# Nanobody mutations against the ribosomal silencing factor RsfS

The target is RsfS from Acanthopleuribacteraceae: MHTEELLQFVISIAEEFKAVDLKTLHITEKCSFTDYFVIMTGTSTTHIQSIAEEITLRCKKAGHRPTDVEGMSKGEWTLIDFGDVVVHIFSAEKREFYNLEEIWKQIEAPDLDRELAVGQQVAER

The starting nanobody, numbered sequentially along its chain: QVQLQESGGGLVQAGGSLRLSCAASGSVPIPLLVTWYRQAPGKQREWVATMFPGTVLYYASSVEGRFTLSRDNAKNTVYLQMNSLKPEDTAVYYCNLFIGGTDYWGQGTQVTVSS

Modelled complex:
Amino acid sequence: MHTEELLQFVISIAEEFKAVDLKTLHITEKCSFTDYFVIMTGTSTTHIQSIAEEITLRCKKAGHRPTDVEGMSKGEWTLIDFGDVVVHIFSAEKREFYNLEEIWKQIEAPDLDRELAVGQQVAER
Amino acid sequence: QVQLQESGGGLVQAGGSLRLSCAASGSVPIPLLVTWYRQAPGKQREWVATMFPGTVLYYASSVEGRFTLSRDNAKNTVYLQMNSLKPEDTAVYYCNLFIGGTDYWGQGTQVTVSS
């Protein structure tokens, strides 16, 4: 079984490198290719980069090469795409700003009252 | 402030294609992160596709393989290429940008697929 082993391996590495507020989202119900998001916070640019480098290196050694790695140089939002598992490592600021957790919550169970309370579209239905 | 405008909707025969555009203006964040929804009459709004930064793309299973997201960063525009259209794809299509705790919605563009 590849996906759950990869998921647990990624989580263990992130915890070893002291990633903050790690969350796992199970997204298989809505997406046909990706089973999990793993979302976490790094405390500095260097910390984000270190977590990402270790996840990439150790997963590669274990036979799990990422298909894409993005945002490594800026160290504000680093993405590691393994296919079944997608890892997101944010600064605290960027995690709050993009709020992927809320985006997926709304995809799964739209709150129509919230939609009516924000944005310009409410008046035009 | 960000404003979104959808375009490219219309009437098309089943099996046909349309390309929708979502153009963003104002204080557009980089990277541009857009989600497409659609709403048919009498139904709840449903998720269609999401474009994350770094070209990570997600599609609802009902449109997987038929719809394709792409982006033109110079124009601050995201495209939804819709192929092999079916009557059940008939809906108003909306693009959405959720940032800083605020939803920004376009006005929507009507897509009608005749059988």
């Amino acid at each position: 079984m590849h996906t759950e082993e990869l998921l647990q391996f990624v989580i263990s590495i992130a915890e070893e490198f002291k990633a903050v507020d790690l969350k796992t989202l199970h997204i298989t119900e809505k997406c046909s290719f990706t089973d999990y998001f793993v979302i976490m916070t790094g405390t500095s640019t260097t910390h984000i980069q270190s977590i990402a480098e270790e996840i990439t290196l150790r997963c590669k050694k274990a036979g799990h090469r990422p298909t894409d790695v993005e945002g490594m140089s800026k160290g504000e939002w680093t993405l590691i795409d393994f296919g079944d598992v997608v890892v997101h490592i944010f600064s605290a600021e960027k995690r709050e700003f993009y709020n992927l957790e809320e985006i997926w919550k709304q995809i799964e169970a739209p709150d129509l009252d919230r939609e009516l309370a924000v944005g310009q579209q409410v008046a035009e239905r | 402030q960000v404003q979104l405008q959808e375009s490219g909707g219309g009437l098309v025969q089943a099996g046909g294609s349309l390309r929708l555009s979502c153009a963003a203006s104002g204080s557009v964040p980089i990277p541009l992160l857009v989600t497409w929804y659609r709403q048919a009459p009498g139904k709840q709004r449903e998720w269609v596709a999401t474009m994350f930064p770094g070209t990570v793309l997600y599609y609802a299973s009902s449109v997987e393989g038929r719809f394709t997201l792409s982006r033109d960063n110079a124009k601050n525009t995201v495209y939804l290429q819709m192929n092999s259209l079916k009557p059940e794809d008939t809906a108003v299509y909306y693009c959405n940008l959720f940032i800083g705790g605020t939803d920004y919605w376009g006005q929507g563009t009507q897509v009608t697929v005749s059988s």

Every structure and effect described here is a prediction, and none comes from measurement.

## Trial 1: Y58L+I99F

Problem: The binder's Tyr58, in CDR2, lies against target Cys31, Phe37 and Trp104, and its Ile99, in CDR3, meets target Phe97. Is Y58L+I99F predicted to gain or lose affinity relative to the starting design?

Solution: It gains predicted affinity and becomes the best design so far. Leu58 keeps only Cys31, Phe99 still meets Phe97, and binder Val56 now reaches target Val86. Pairing aromatic rings at position 99 may help, but neither mutation is tested alone.

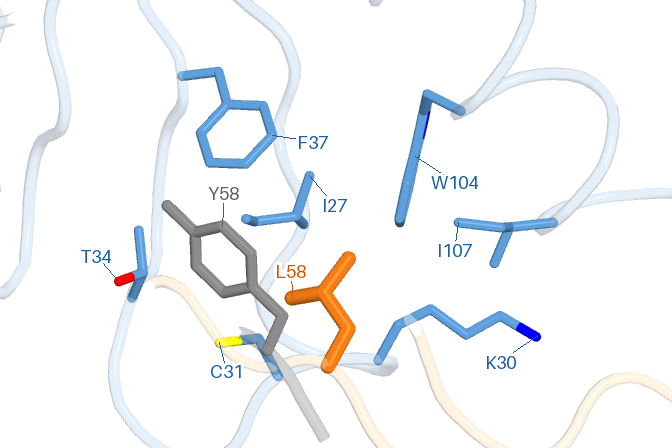
Y58L near target Cys31, Phe37 and Trp104, with the old side chain gray, the new one orange and target residues blue. Each close-up shows one of several predicted models, with close polar atoms joined by dashes; the text goes by what most predictions agree on, which may be fewer bonds.

## Trial 2: P31F+N96K

Problem: Neither Pro31 in the binder's CDR1 nor Asn96 in its CDR3 has a steady target contact. Would P31F+N96K be a predicted gain or loss for binding?

Solution: A large predicted loss, with no reliable placement on the target. Direct contacts do not explain it; the original residues may help shape their loops.

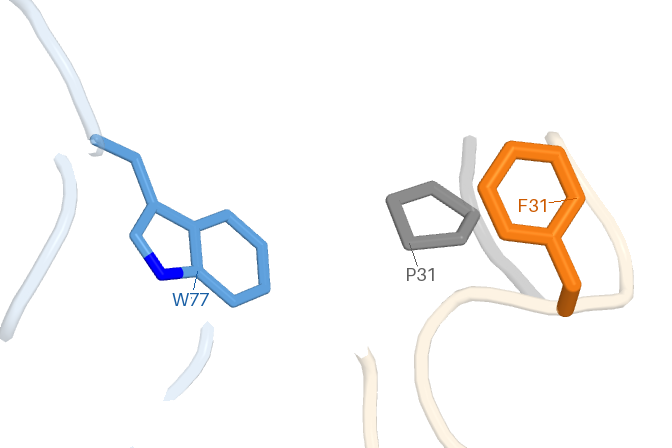
P31F near target Trp77, with the variant overlaid on the earlier pose.

## Trial 3: L58F+G100R

Problem: Binder Leu58 touches target Cys31, and Gly100 in CDR3 forms a backbone-to-backbone hydrogen bond with target Phe97. What does L58F+G100R do to predicted binding?

Solution: It weakens predicted binding sharply and leaves the docking uncertain. Position 58 holds an aromatic ring in the starting design, so G100R is the likelier culprit: arginine may not adopt the backbone shape that glycine allows.

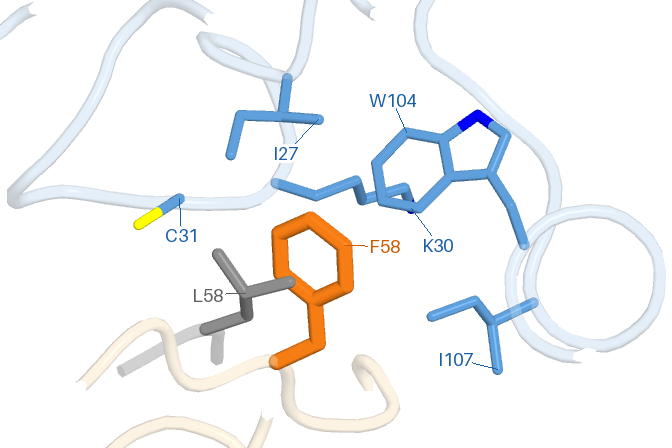
L58F near target Ile27, Cys31 and Trp104.

## Trial 4: F52I+L58K

Problem: In the binder's CDR2, Phe52 rests against target Phe37, Leu100 and Ile103, and Leu58 against Cys31. Does F52I+L58K send predicted binding up, down or nowhere?

Solution: Far down, and no dependable bound structure emerges. Isoleucine may cover this hydrophobic patch less fully than a ring, while lysine brings a charge to largely nonpolar surroundings.

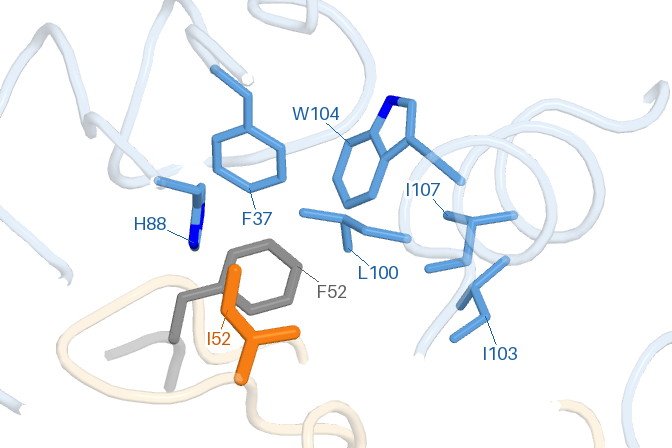
F52I near target Phe37, Leu100 and Ile103.

## Trial 5: L33Y+G100R

Problem: Leu33 in the binder's CDR1 grazes target Trp77, Tyr98 and Leu100, while Gly100 bonds to the backbone of target Phe97. Is the binder predicted to improve with L33Y+G100R?

Solution: It appears not; predicted binding is much worse, and the placement is doubtful. Tyrosine may crowd the site, but this second setback involving G100R adds to the suspicion that glycine matters.

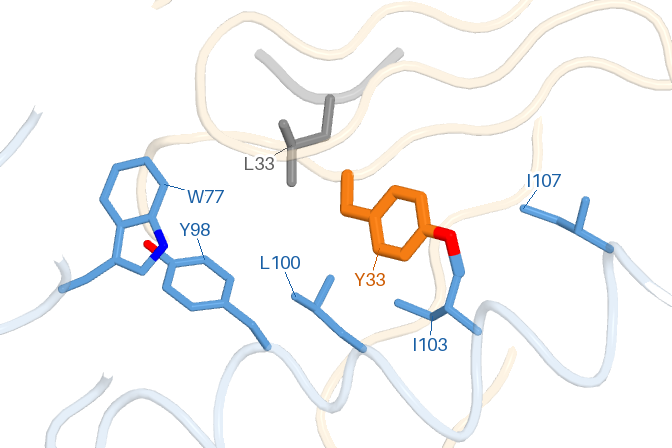
L33Y near target Trp77, Tyr98 and Leu100.

## Trial 6: F52S+Y59I

Problem: Binder Phe52 contacts target Phe37, Leu100 and Ile103, whereas Tyr59, also in CDR2, only brushes target Lys30. How does F52S+Y59I stack up against the best design so far on predicted binding?

Solution: Far behind it, without a trustworthy binding mode. Small, polar serine would probably leave the hydrophobic patch uncovered, though Y59I may contribute too.

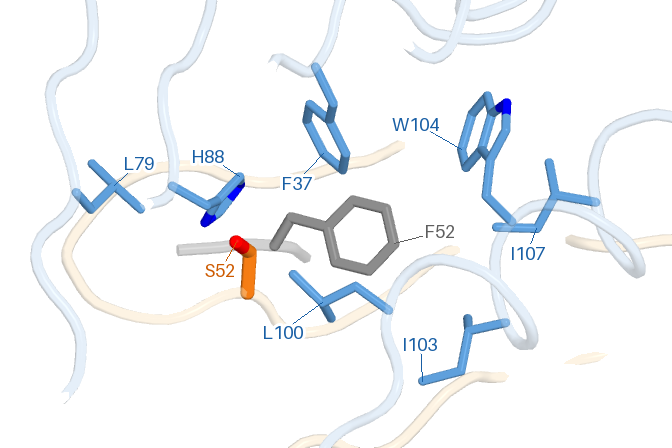
F52S near target Phe37, Leu100 and Ile103.

## Trial 7: P29G+F99L

Problem: Pro29 in the binder's CDR1 sits against target Phe97 and Tyr98, and binder Phe99 also meets Phe97. Does P29G+F99L gain or lose predicted affinity?

Solution: It loses predicted affinity, and its position on the target is unsettled. Both mutations remove a ring from beside Phe97, and glycine may also loosen CDR1.

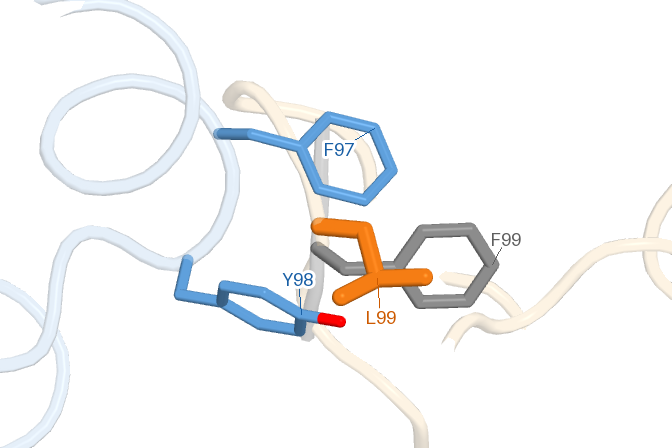
F99L near target Phe97 and Tyr98.

## Trial 8: V56F+F98E

Problem: Val56 in the binder's CDR2 touches target Phe37 and Val86. Its CDR3 residue Phe98 lies along target Asn99, Glu102 and Ile103. Would V56F+F98E be a gain or a loss for predicted binding?

Solution: A large predicted gain, making this the best design so far. Phe56 spans target Phe37, Leu79, Asp81 and Val86, and its backbone hydrogen-bonds to Glu70. Glu98 keeps Ile103 and forms a salt bridge with target Arg114.

The pose also shifts. Binder Tyr37, Trp47 and Phe52 gain target Ile107, Trp104 and Trp77, respectively, while binder Pro29, Thr50 and Phe52 loosen their hold on target Tyr98, Ile107 and Ile103. Fuller coverage of the target's strands and the new charge pair could both contribute.

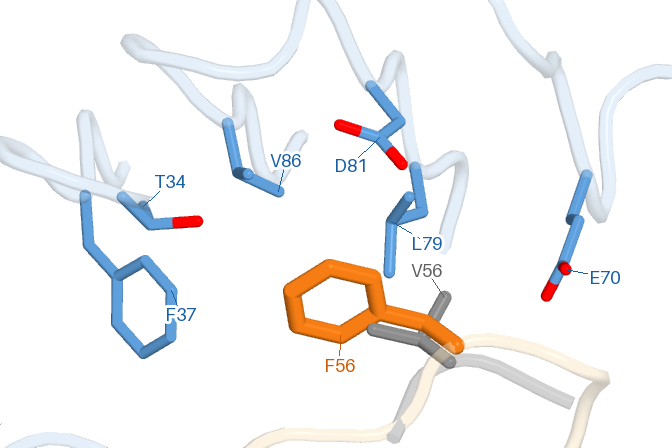
V56F near target Phe37, Leu79, Asp81 and Val86, with the previous binder overlaid on the new pose.

## Trial 9: L58N+G100R

Problem: Binder Leu58 now nestles among target Ile27, Cys31, Phe37 and Trp104, and Gly100 retains its backbone bond to target Phe97. What is L58N+G100R expected to do to binding?

Solution: It is expected to weaken binding greatly, and the complex cannot be modelled with assurance. Polar asparagine seems ill suited to this greasy pocket, and G100R again accompanies a steep decline.

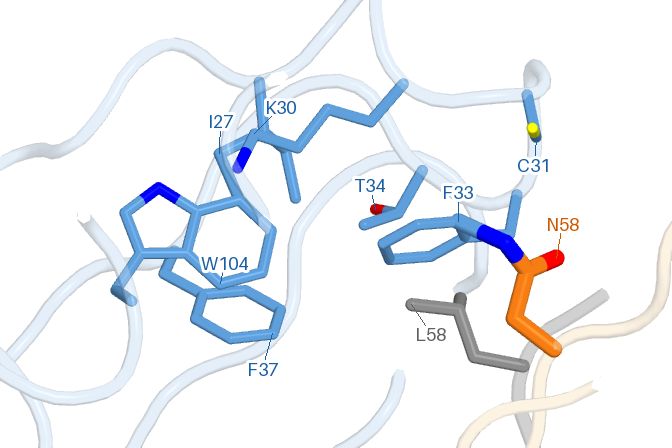
L58N near target Ile27, Cys31, Phe37 and Trp104.

## Trial 10: T35W+T55Y

Problem: Thr35 in the binder's CDR1 skims target Ile103. Thr55 in CDR2 hydrogen-bonds to target Asp68 and Glu70, reaching the latter through its backbone too. Up, down or flat: where does T35W+T55Y take predicted binding?

Solution: Steeply down, with no convincing docked arrangement. Tyrosine's hydroxyl probably sits too far out to replace threonine's at the acidic pair, and tryptophan may be too bulky at position 35.

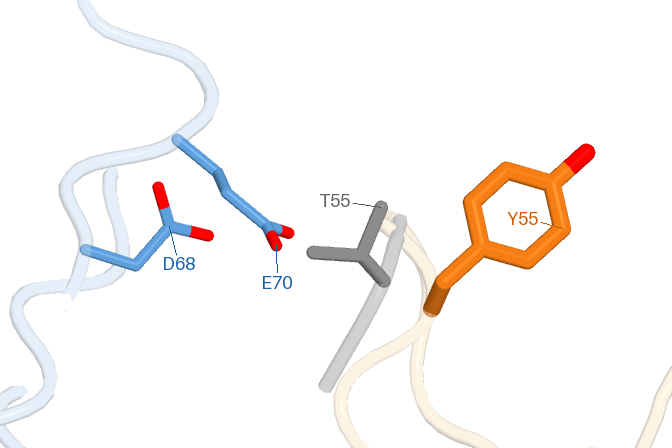
T55Y near target Asp68 and Glu70, with the variant overlaid on the earlier pose.

## Trial 11: P29V+Y59H

Problem: Binder Pro29 leans on target Phe97, and Tyr59 lightly touches target Lys30 and Cys31. Does P29V+Y59H improve the binder in the prediction?

Solution: It appears not; predicted binding worsens considerably. Val29 has no steady target contact, and His59 only grazes Cys31. Losing proline's fit against Phe97 is a plausible cause, although the histidine could share the blame.

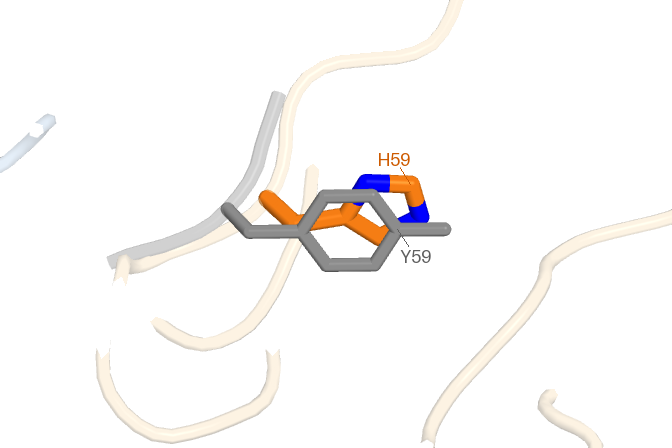
Y59H, with no target residue close enough to be drawn.

## Trial 12: P53I+T55R

Problem: In the binder's CDR2, Pro53 contacts target Trp77 and Tyr98, and Thr55 hydrogen-bonds to target Asp68 and Glu70. Where does P53I+T55R stand against the best design so far on computed binding?

Solution: Far behind in computed binding, and its docking is unreliable. Arginine complements the acids in charge but may be too long to reproduce threonine's bonds. Removing proline may also reshape the loop.

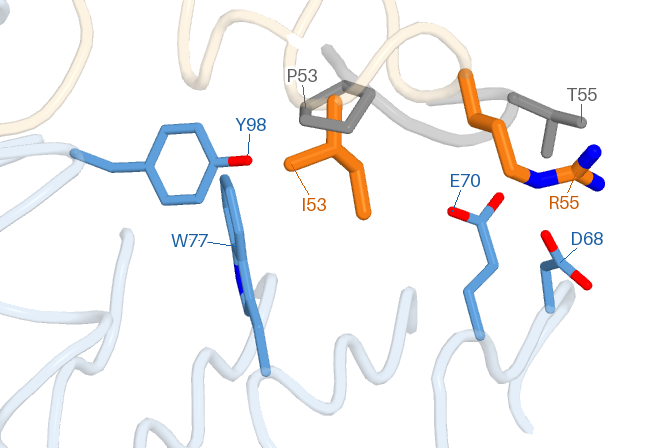
P53I+T55R near target Asp68, Glu70, Trp77 and Tyr98, with the variant overlaid on the earlier pose.

## Trial 13: T50R+F99M

Problem: Thr50 in the binder's CDR2 makes marginal contact with target Ile107, and Phe99 rests on target Phe97. Is T50R+F99M predicted to gain or lose affinity?

Solution: It loses a great deal of predicted affinity, and no clear binding mode remains. Arginine would put a long, charged side chain beside a hydrophobic helix face, while methionine gives up the aromatic pairing. Either could be responsible.

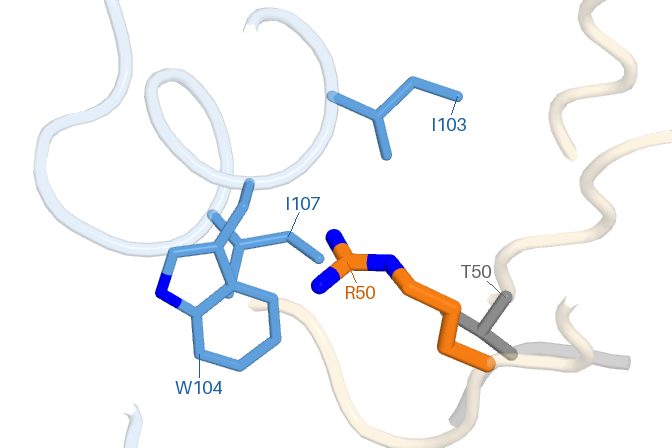
T50R near target Ile103, Trp104 and Ile107, with the variant overlaid on the earlier pose.

## Trial 14: Y59S+T102S

Problem: Binder Tyr59 brushes target Lys30 and Cys31, and Thr102 in CDR3 just reaches target Gln121. Would Y59S+T102S count as a predicted gain or loss for binding?

Solution: A heavy predicted loss, with the binder's placement in doubt. Such faint contacts do not account for it. Tyr59 may instead support the nanobody's own structure.

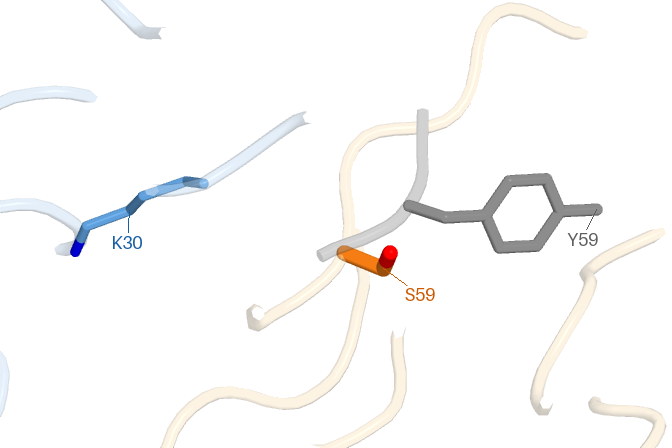
Y59S near target Lys30.

## Trial 15: F52L+E98L

Problem: Binder Phe52 sits among target Phe37, Trp77, His88 and Leu100. Binder Glu98 touches target Ile103 and pairs with Arg114. What does F52L+E98L do to modelled binding?

Solution: It greatly weakens modelled binding and yields no credible complex. The mutations remove both a ring from an aromatic pocket and a salt bridge. Earlier designs dock without Glu98, so the loss of Phe52 may matter more.

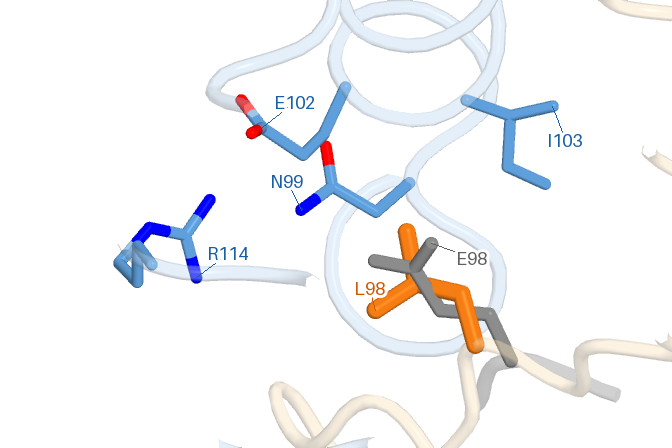
E98L near target Glu102, Ile103 and Arg114.

## Trial 16: F52Y+Y59F

Problem: Binder Phe52 occupies the pocket of target Phe37, Trp77, His88 and Leu100, while Tyr59 skims target Lys30 and Cys31. With F52Y+Y59F, one gains a hydroxyl and the other loses one. Is predicted binding up, down or flat?

Solution: Far down, and the bound orientation is uncertain. The pocket may lack room or a bonding partner for a hydroxyl. However, every replacement of Tyr59 also accompanies a large decline, so the cause stays ambiguous.

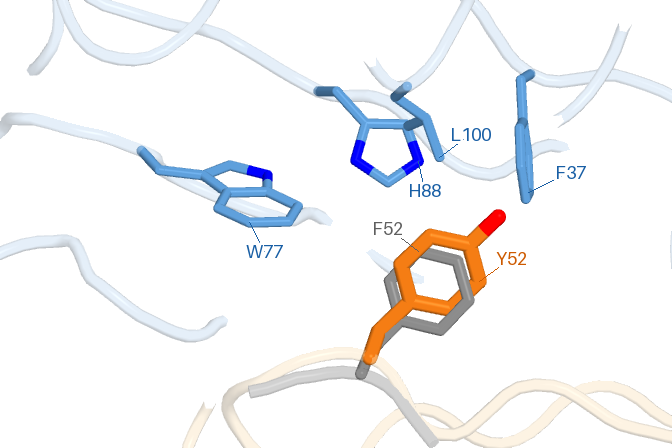
F52Y near target Phe37, Trp77, His88 and Leu100, with the variant overlaid on the earlier pose.

## Trial 17: T50L+G54I

Problem: In the binder's CDR2, Thr50 lightly touches target Ile107, and Gly54 grazes target Glu70. Is T50L+G54I predicted to make a better binder?

Solution: It appears not; predicted binding worsens. Leu50 only brushes target Leu100, while Ile54 settles against Glu70 and Leu79. Binder Thr55 gains packing with Glu70 but loses its hydrogen bond to Asp68. The added contact may not repay the disturbance to this polar anchor.

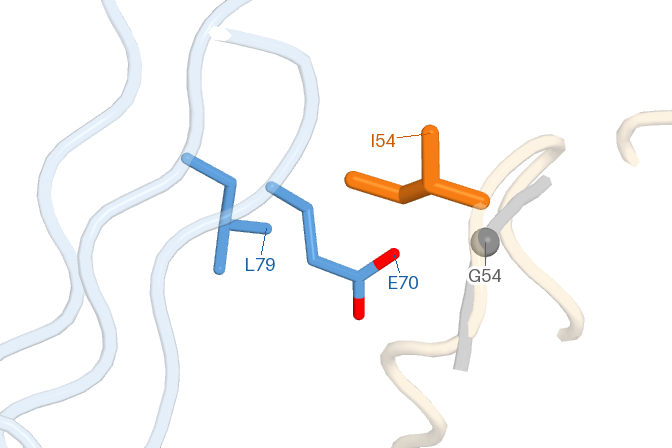
G54I near target Glu70 and Leu79.

## Trial 18: E98Y+D103N

Problem: In the binder's CDR3, Glu98 touches target Ile103, and both Glu98 and Asp103 form salt bridges with target Arg114. How does E98Y+D103N compare with the best design so far on predicted binding?

Solution: Far ahead of it, so both mutations are carried forward. Binder Tyr98 lies along target Glu102 and Ile103, and Asn103 hydrogen-bonds to target Gln106. Contact with the target's own Tyr98 is regained by binder Pro29 and lost by Leu33.

The salt bridges to Arg114 are gone, so they appear dispensable. Broader packing on the helix may compensate, as may having less negative charge near Glu102.

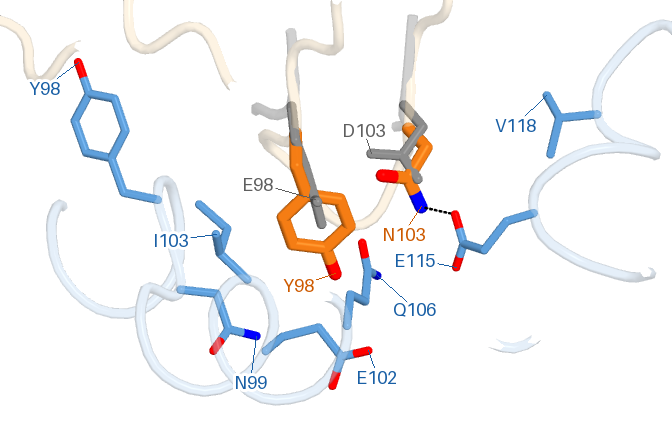
E98Y+D103N near target Glu102, Ile103 and Gln106.

## Trial 19: Y98I+N103T

Problem: Binder Tyr98 covers target Glu102 and Ile103, and binder Asn103 hydrogen-bonds to target Gln106. Does Y98I+N103T gain or lose predicted affinity?

Solution: It loses predicted affinity. Ile98 retains only Ile103, and Thr103 merely grazes Gln106. These shorter, branched side chains probably lack the reach of the pair they replace.

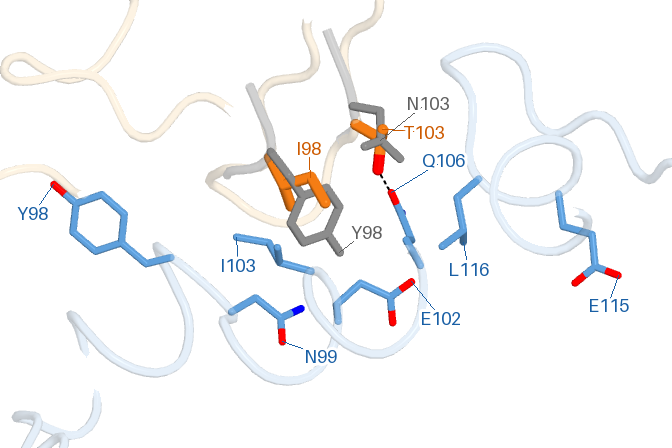
Y98I+N103T near target Glu102, Ile103 and Gln106.

## The resulting design

The best design overall comes from trial 18 and carries V56F+Y58L+F98Y+I99F+D103N relative to the start. Its predicted binding is far better, and its interface is modelled with confidence.

Its sequence is: QVQLQESGGGLVQAGGSLRLSCAASGSVPIPLLVTWYRQAPGKQREWVATMFPGTFLLYASSVEGRFTLSRDNAKNTVYLQMNSLKPEDTAVYYCNLYFGGTNYWGQGTQVTVSS

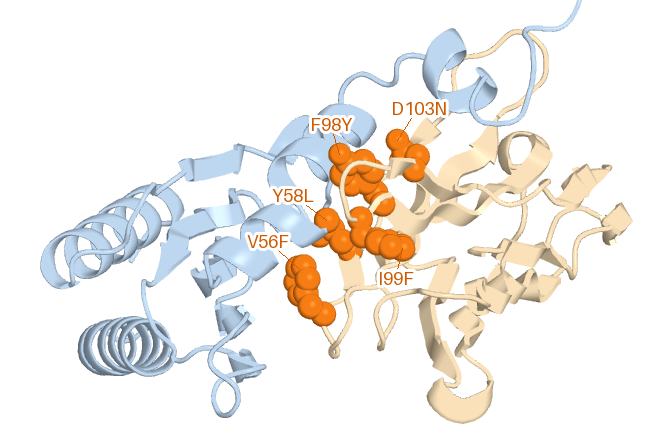
The final complex, with the target pale blue, the binder pale orange and side chains that differ from the start shown as orange spheres.

## What RsfS wants from a binder

The predictions favor hydrophobic coverage around target Phe37. In the binder's CDR2, that means phenylalanine at 52 for the pocket with Trp77, His88 and Leu100, phenylalanine at 56 across Leu79 and Val86, and leucine at 58 beside Ile27, Cys31 and Trp104. Binder Pro53 and Leu33 add contact with Trp77, while Thr55 supplies a short hydrogen-bond donor for Asp68 and Glu70.

Around target Phe97, the favored binder residues are Pro29, Phe99 and the backbone-bonding Gly100. Along the adjoining helices, binder Tyr98 covers Glu102 and Ile103, and the neutral Asn103 bonds to Gln106. The framework helps too: Trp47 and Tyr37 meet target Ile107, Arg45 pairs with Glu115, and Ser61 bonds to the backbone of Lys30.

The predictions disfavor replacing binder Phe52, Pro29 or Tyr59, placing polar or charged side chains at 58, adding bulk at 50, 54 or 55, and putting arginine at 100. Because every trial combines two mutations, these preferences are inferences, best supported where the same position recurs with different partners.